Binder swaps against the ThsB TIR-like domain

The target is a Thoeris ThsB TIR-like domain-containing protein from Actinomycetes, possibly just one domain of it. Its site is a patch of helices and neighbouring loops.

Target sequence: MAKSVFYSFHYDRDVFRVQQVRNINVLEGQPLLKAQEWESVKEQGDDAIKEWIDKQMNYKEAVIVLVGKETAGRKWINYEINRAWDMGKPLLGIRIHGLADRTGETDPKGRNPFNPKCGIELFDPTVPGNSKATYNNIVKNLELWSRRGVTKR

Starting minibinder, 88 residues: MELKNGMRFKLTYETKKGKKITDLILVEKQKDGSFLIQIQATKKKIYAFPIAKNYEEMKEKLEEMLELDGFKNIKLEKLSKKEKVKLR

Modelled complex:
């Protein structure tokens, strides 16, 4: 039975990269909304967005932030990080900018979204210029990394 | 359909604006019996490598990946040995 996790990510920039990670199938992530469905939730306002996030996160065993070029600093990424921390969920990050987008291009490294005082690990599988090797690094390590989440003390 | 090493597929789909896109799918059987699915956008660029156990899972994963990115009218067609696909 695969470990259940909540993936936090920047949908518009990174959903294709995130699907590569999800499709490894060593972890069970939350259902991902199609773009139209996510827009519908966003149109209902901030409280609906928070409620959706809380519902999806509530019984997950860990929260993994998949960090791309534009992930750090985003309002809902920050909400998800803070919520996971306050709920006592094991929390970790994995950089995904080294995975290709649909055009075959990778992104530059983004900022670290975590408070450095919290000791949250941010794993970097990137092999520069080599999205296949980057993907293989994730395949080899994803399950192990999922066990190294950090909780609020 | 049973996947085999070396099979190729044409993956066609449409953008939100109706532009039609074609990718080449290349199947590579792994030692453990699973299949590495290589999605090729141009002659030189292969951009994703999902793993699938069988044809049904490959189809589901390809469709989900594209649908989440907003594409529609997704079709997957097996190619014969000599059949060629025009890539962008």
């Amino acid at each position: 039975m695969a470990k259940s996790v909540f993936y936090s990510f920047h949908y518009d920039r990174d959903v294709f990269r995130v699907q590569q990670v999800r499709n490894i199938n060593v972890l069970e992530g939350q259902p991902l909304l199609k773009a139209q469905e996510w827009e519908s939730v966003k149109e209902q306002g901030d409280d609906a967005i928070k409620e959706w996030i809380d519902k999806q996160m509530n019984y997950k065993e860990a929260v993994i932030v998949l960090v791309g070029k534009e992930t750090a600093g985003r309002k809902w990424i920050n909400y998800e990080i803070n919520r996971a921390w306050d709920m006592g969920k094991p929390l970790l990050g994995i950089r995904i900018h080294g995975l290709a987008d649909r055009t075959g291009e990778t992104d530059p490294k983004g900022r670290n979204p975590f408070n450095p005082k919290c000791g949250i690990e941010l794993f970097d599988p990137t092999v520069p210029g080599n999205s296949k090797a980057t993907y293989n690094n994730i395949v080899k390590n994803l399950e192990l990394w999922s066990r190294r989440g950090v909780t609020k003390r | 359909m049973e996947l085999k090493n070396g099979m190729r597929f044409k993956l066609t789909y449409e953008t939100k604006k109706g532009k039609k896109i074609t990718d080449l799918i290349l199947v590579e059987k792994q030692k453990d019996g699973s299949f590495l699915i290589q999605i090729q956008a141009t002659k030189k660029k292969i951009y994703a490598f999902p793993i699938a156990k069988n044809y049904e899972e490959m189809k589901e994963k390809l469709e989900e990946m594209l649908e989440l990115d907003g594409f529609k009218n997704i079709k997957l067609e097996k190619l014969s040995k000599k059949e060629k696909v025009k890539l962008r």

The binder's helix lies against target Phe16, Gln19 and Asn23, while several binder side chains gather around Arg102 in a target loop. All structures and binding changes here come from computation, with no measurement to confirm them. Each mutant is compared with the parent, meaning the best design so far.

1. Methionine goes in place of binder Lys45, a loop residue salt-bridged to target Glu105. The swap is predicted to weaken binding and is dropped. The mutant cannot be placed reliably on the target, but leaving the glutamate without a positive partner is a plausible cost.

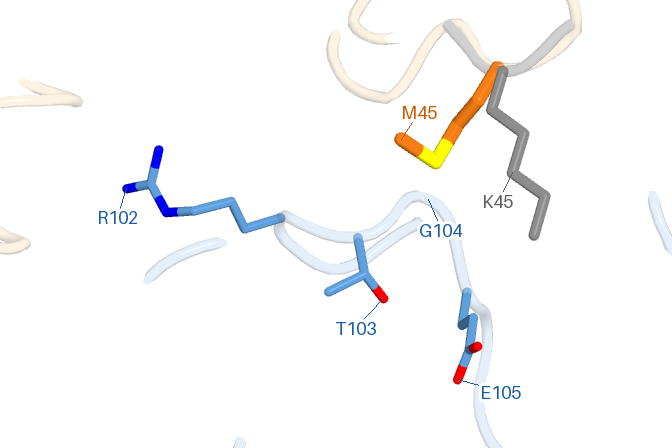
Methionine (orange) in place of binder Lys45 (gray), with target Arg102, Thr103, Gly104 and Glu105 (blue). Here and below, any dashes link polar atoms that lie close in one sampled model; a bond that most other predictions lack is treated as absent in the text.

2. Asparagine goes in place of binder Ile46, a loop residue with no persistent target contact. This is predicted to strengthen binding greatly, and the mutant becomes the parent. Asn46 hydrogen-bonds to target Ser131 and the Gly104 backbone, so its amide probably anchors the loop as a hydrocarbon could not. Its neighbours shift too. Binder Tyr47 leaves target Phe16 and Arg102 and makes a backbone hydrogen bond with Ser131, binder Ala41 meets target Thr103, and binder Lys44 takes over the bridge to target Glu105.

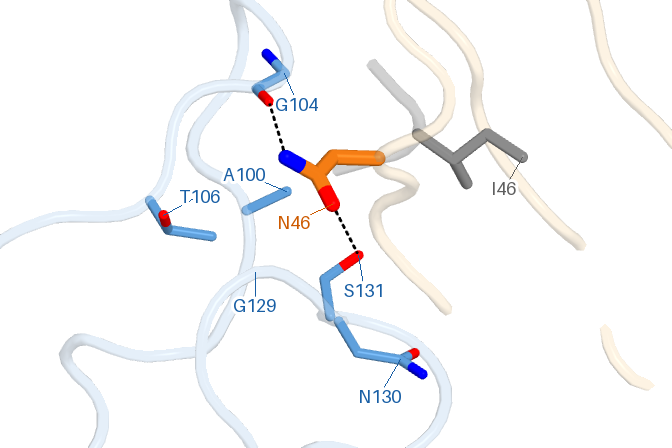
Asparagine in place of binder Ile46, with the old binder overlaid on the new pose, near target Ala100, Gly104 and Ser131.

3. The binder takes valine in place of Glu28 and leucine in place of Phe49, both on strands. The glutamate pairs with target Lys132, while the phenylalanine rests against target Ser131, Lys132 and Tyr135 and has a backbone hydrogen bond with Gln20. Together the swaps are predicted to weaken binding sharply, so the parent stays. No dependable pose emerges. Losing the charge pair, the broad aromatic face or both could be responsible.

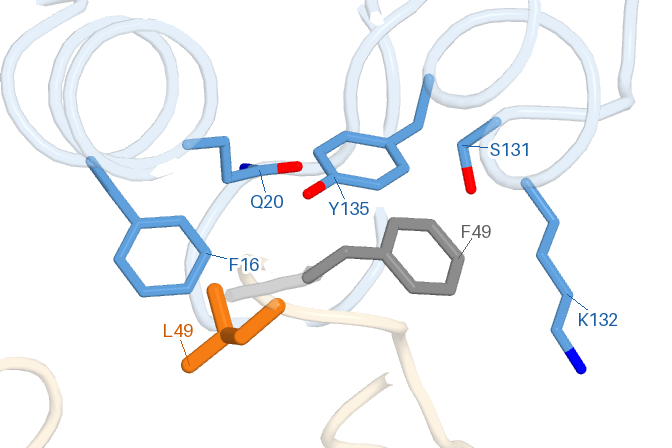
Leucine in place of binder Phe49, with target Gln20, Ser131, Lys132 and Tyr135.

4. Tryptophan goes in place of Met65, which reaches from the binder's helix to target Phe16 and Gln19. A large weakening of binding is predicted, and methionine stays. With no trustworthy pose to inspect, we can only suspect that a rigid indole fits badly where a flexible chain sat.

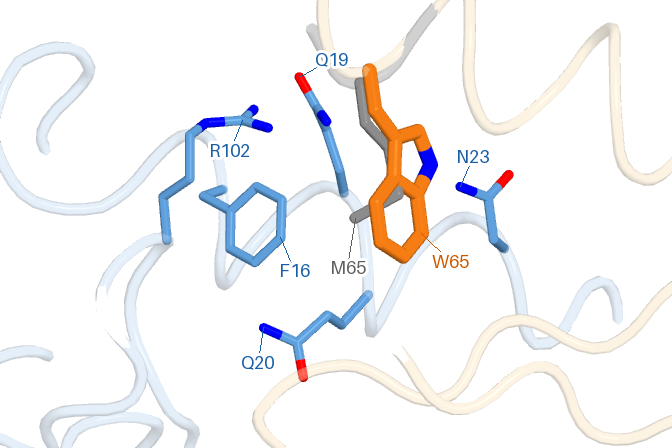
Tryptophan in place of binder Met65, with target Phe16, Gln19 and Asn23.

5. This mutant has tyrosine in place of Asn46 and phenylalanine in place of Leu68. The asparagine bonds to target Gly104 and Ser131; the helical leucine touches target Gln19, Leu32 and Lys34, with a backbone hydrogen bond to Tyr11. The pair is predicted to weaken binding greatly and is discarded. Binder Phe68 spreads onto target Val15 and Leu33, but binder Tyr46 only grazes target Ala100 and Gly104, and its loop reverts toward the starting contacts. Losing the polar anchor probably outweighs the added packing, though neither swap is tested alone.

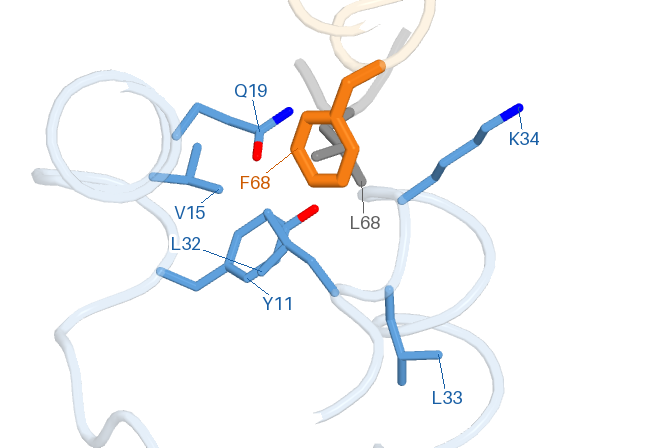
Phenylalanine in place of binder Leu68, with target Tyr11, Val15, Gln19, Leu32, Leu33 and Lys34.

6. The binder's helix takes histidine in place of Glu64, which brushes target Gln19, and glycine in place of Met65, which lies against target Phe16 and Gln19. Predicted binding weakens steeply, and neither is kept. His64 finds no lasting partner, Gly65 offers only backbone hydrogen bonds to target Gln19 and Arg102, and the binder's loop loses its bonds to target Gly104 and Glu105. Glycine removes packing and may also loosen the helix.

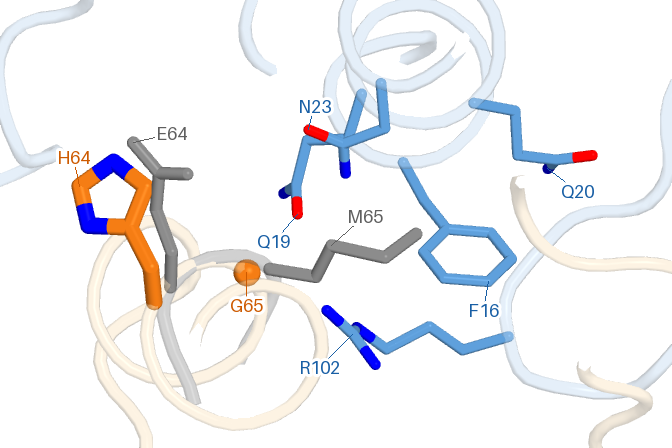
Glycine in place of binder Met65 and histidine in place of Glu64, with target Phe16, Gln19 and Arg102.

7. On the binder's fourth strand, serine goes in place of Ala48, which touches target Phe16 and Gln20, and leucine in place of Ile51, which touches target Tyr135. The combination is predicted to strengthen binding and becomes the parent. Ser48 sits against target Phe16 and Ala100, while Leu51 keeps target Tyr135, adds a backbone hydrogen bond to it and reaches target Val139. Binder Pro50 eases off target Asn23. Leucine's shape may seat the strand better, though serine could share the credit.

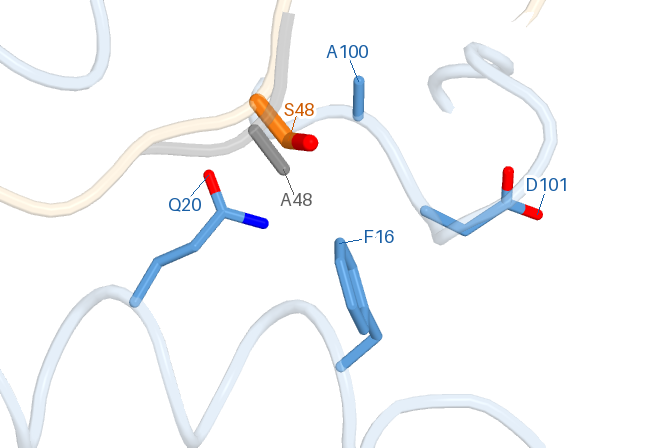
Serine in place of binder Ala48, with target Phe16, Gln20 and Ala100.

8. Here the binder has serine in place of Thr42, histidine in place of Lys44 and glycine in place of Glu57. In the loop, the threonine skims target Thr103 and the lysine pairs with target Glu105; the helical glutamate skims target Asn25. The set is predicted to weaken binding severely and is dropped. Its pose is uncertain, but a mostly neutral histidine would sustain the salt bridge poorly, and glycine could destabilize the helix.

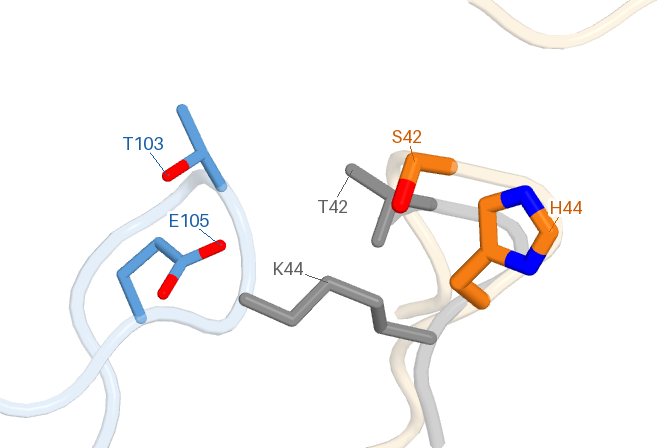
Histidine in place of binder Lys44 and serine in place of Thr42, with target Thr103 and Glu105.

9. The binder takes valine in place of strand residue Pro50 and, on the helix, leucine in place of Met58 and glutamate in place of Asp69. The proline lightly touches target Asn23 and Tyr135, the methionine has no regular contact, and the aspartate grazes target Val15, Phe16 and Arg102. These swaps are predicted to strengthen binding, and all pass into the parent. Glu69 now leans on target Val15, Val50 only brushes target Tyr135, and Leu58 stays off the interface. Binder Ser48 loses target Ala100. Glutamate's reach or valine's preference for strands might help, but the contacts explain little.

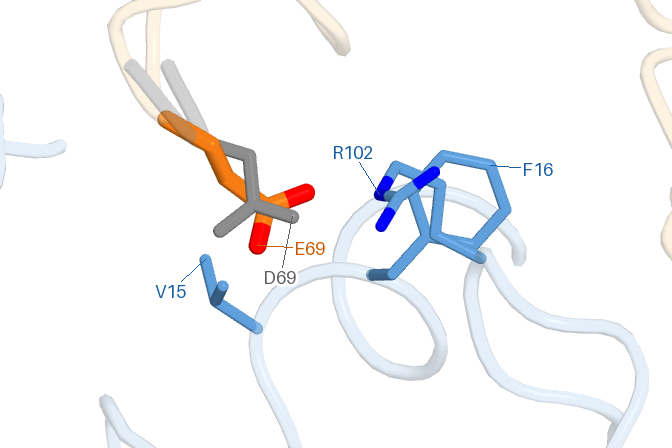
Glutamate in place of binder Asp69, with target Val15, Phe16 and Arg102.

10. Histidine goes in place of binder Ser48, which rests on target Phe16, and isoleucine in place of binder Glu64, which skims target Gln19 and Asn23. Much weaker binding is predicted, so the parent stands. His48 keeps target Phe16 and hydrogen-bonds to Gln20, Ile64 hardly reaches target Gln19, and binder Glu69 leaves target Val15. These modest shifts do not explain so large a loss.

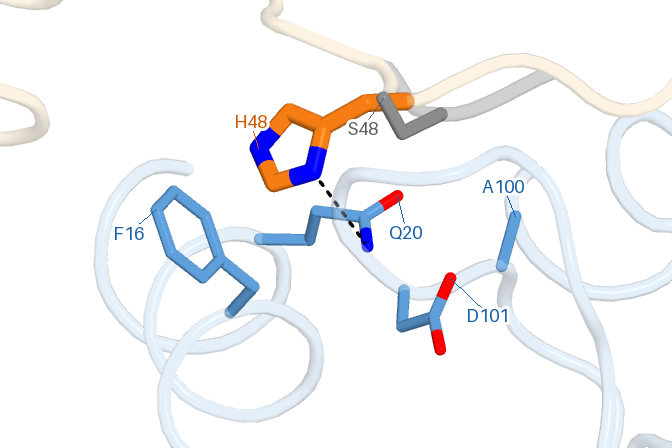
Histidine in place of binder Ser48, with target Phe16, Gln20 and Ala100.

11. Threonine goes in place of binder Phe71, a loop residue lying against target Arg102. Predicted binding is essentially unchanged, and the parent is retained. Thr71 scarcely meets the arginine, but binder Glu69 now forms a salt bridge with it and touches target Phe16, perhaps compensating for the missing ring.

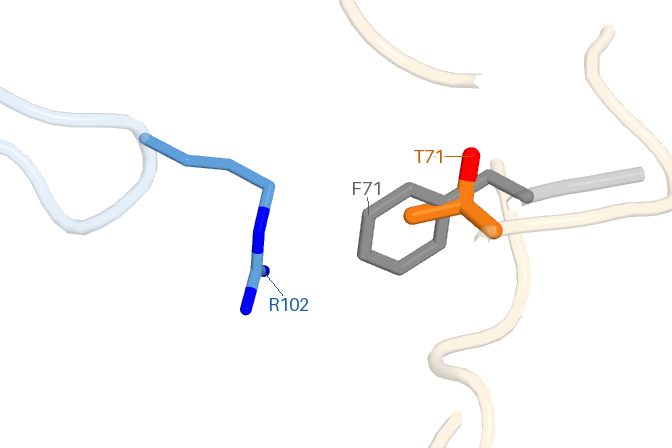
Threonine in place of binder Phe71, with target Arg102.

12. This mutant carries leucine in place of Ser48, tyrosine in place of Leu51 and asparagine in place of Met65. On the target, the serine touches Phe16, the old leucine holds Tyr135 and Val139, and the methionine covers Phe16 and Gln19. The swaps are predicted to weaken binding greatly, and none is kept. Leu48 extends to target Gln20, Asp101 and Arg102, but Tyr51 merely grazes target Tyr135, and Asn65 gives up target Phe16 while hydrogen-bonding to Gln19 and Asn23. Lost nonpolar packing at binder positions 51 and 65 is a likely cause.

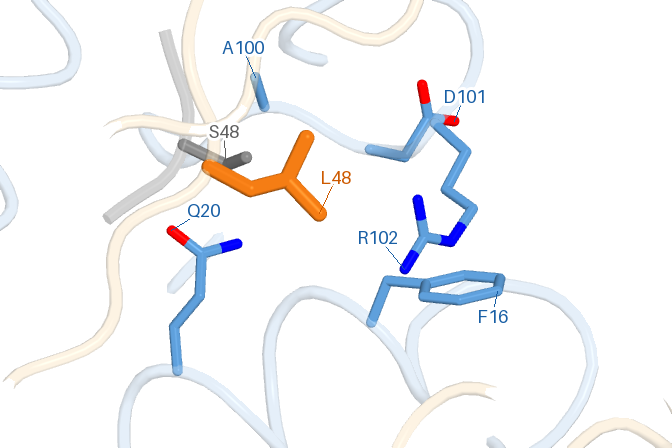
Leucine in place of binder Ser48, with target Phe16, Gln20, Asp101 and Arg102.

13. Proline returns in place of binder Val50, which brushes target Tyr135, and aspartate in place of binder Glu69, which leans on target Val15. The reversal is predicted to weaken binding sharply and is set aside. Pro50 regains target Asn23, Asp69 only skims target Val15 and Arg102, and binder Phe49 loses target Ser131. Since the binder still has Leu58, the earlier gain probably depends on Val50, Glu69 or both.

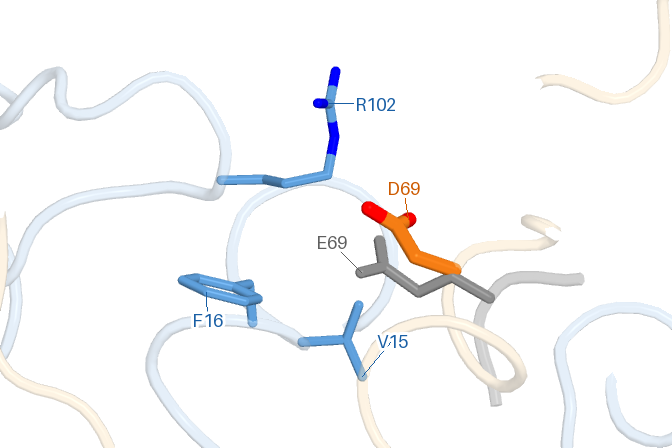
Aspartate in place of binder Glu69, with target Val15, Phe16 and Arg102.

14. Tyrosine goes in place of binder Phe71, the ring beside target Arg102. The swap is predicted to leave binding about level and is not adopted. Tyr71 keeps that contact, suggesting that the hydroxyl is simply tolerated. Binder Arg88 gains a hydrogen bond to the target arginine's backbone, while binder Tyr13 loses its packing there.

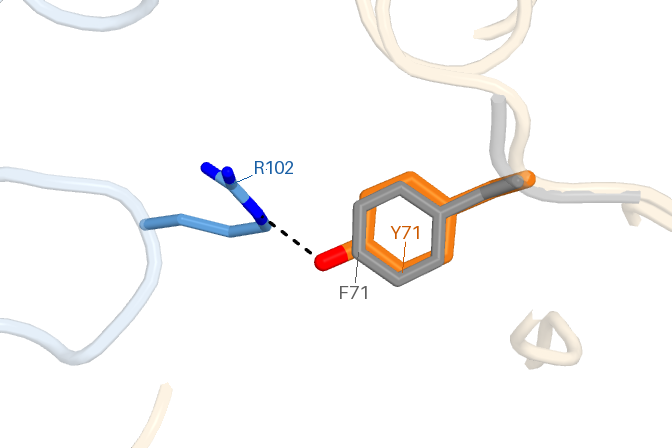
Tyrosine in place of binder Phe71, with target Arg102.

15. Tryptophan goes in place of binder Ser48, which touches target Phe16. Little change in binding is predicted, and serine stays. Trp48 contacts target Phe16 and Arg102 and hydrogen-bonds to the arginine's backbone. Binder Met65 gains target Gln20, and binder Glu69 moves from target Val15 to Phe16. Bulk alone at position 48 therefore seems unlikely to explain the losses in mutants 10 and 12.

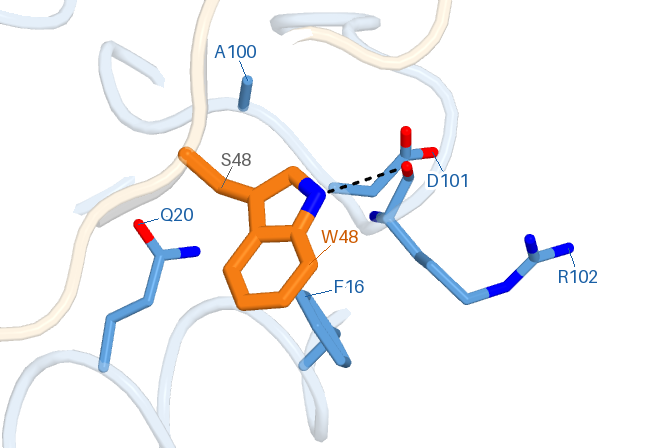
Tryptophan in place of binder Ser48, with target Phe16, Gln20 and Arg102.

The best design is mutant 9, carrying Asn46, Ser48, Val50, Leu51, Leu58 and Glu69. It is predicted to bind far more strongly than the start, with a confidently modelled interface.

Final sequence: MELKNGMRFKLTYETKKGKKITDLILVEKQKDGSFLIQIQATKKKNYSFVLAKNYEELKEKLEEMLELEGFKNIKLEKLSKKEKVKLR

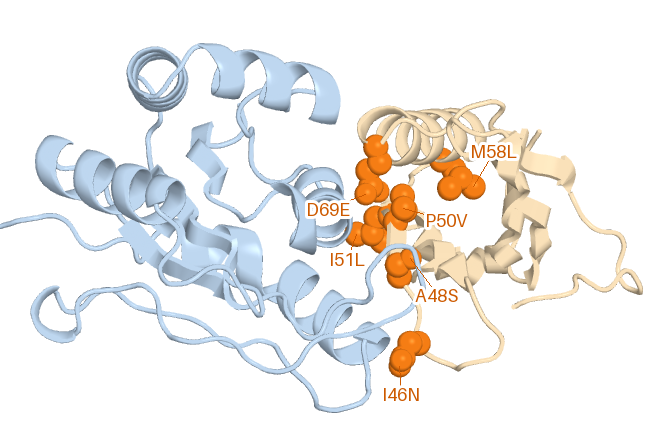
The whole final complex, with the target pale blue, the binder pale orange and side chains changed from the start as orange spheres.

The predictions favor a compact hydrogen-bonding side chain at binder position 46, facing the backbone of target Gly104; asparagine there is the only gain traced to a single swap. They also favor a loop lysine near target Glu105 and a flexible, nonpolar Met65 against target Phe16 and Gln19. Combined swaps support binder Phe49 and Leu51 along the target helix bearing Tyr135 and Val139, binder Glu28 opposite target Lys132, and binder Val50 together with Glu69.

Binder positions 48 and 71 accept quite different sizes, though added contacts there bring no clear predicted gain on their own. The changes to avoid are tryptophan at position 65 and removal of the lysine partner of target Glu105. Less certainly, since they came with other swaps, the predictions also disfavor glycine or asparagine at binder position 65, tyrosine at 46 or 51, and replacing Glu64.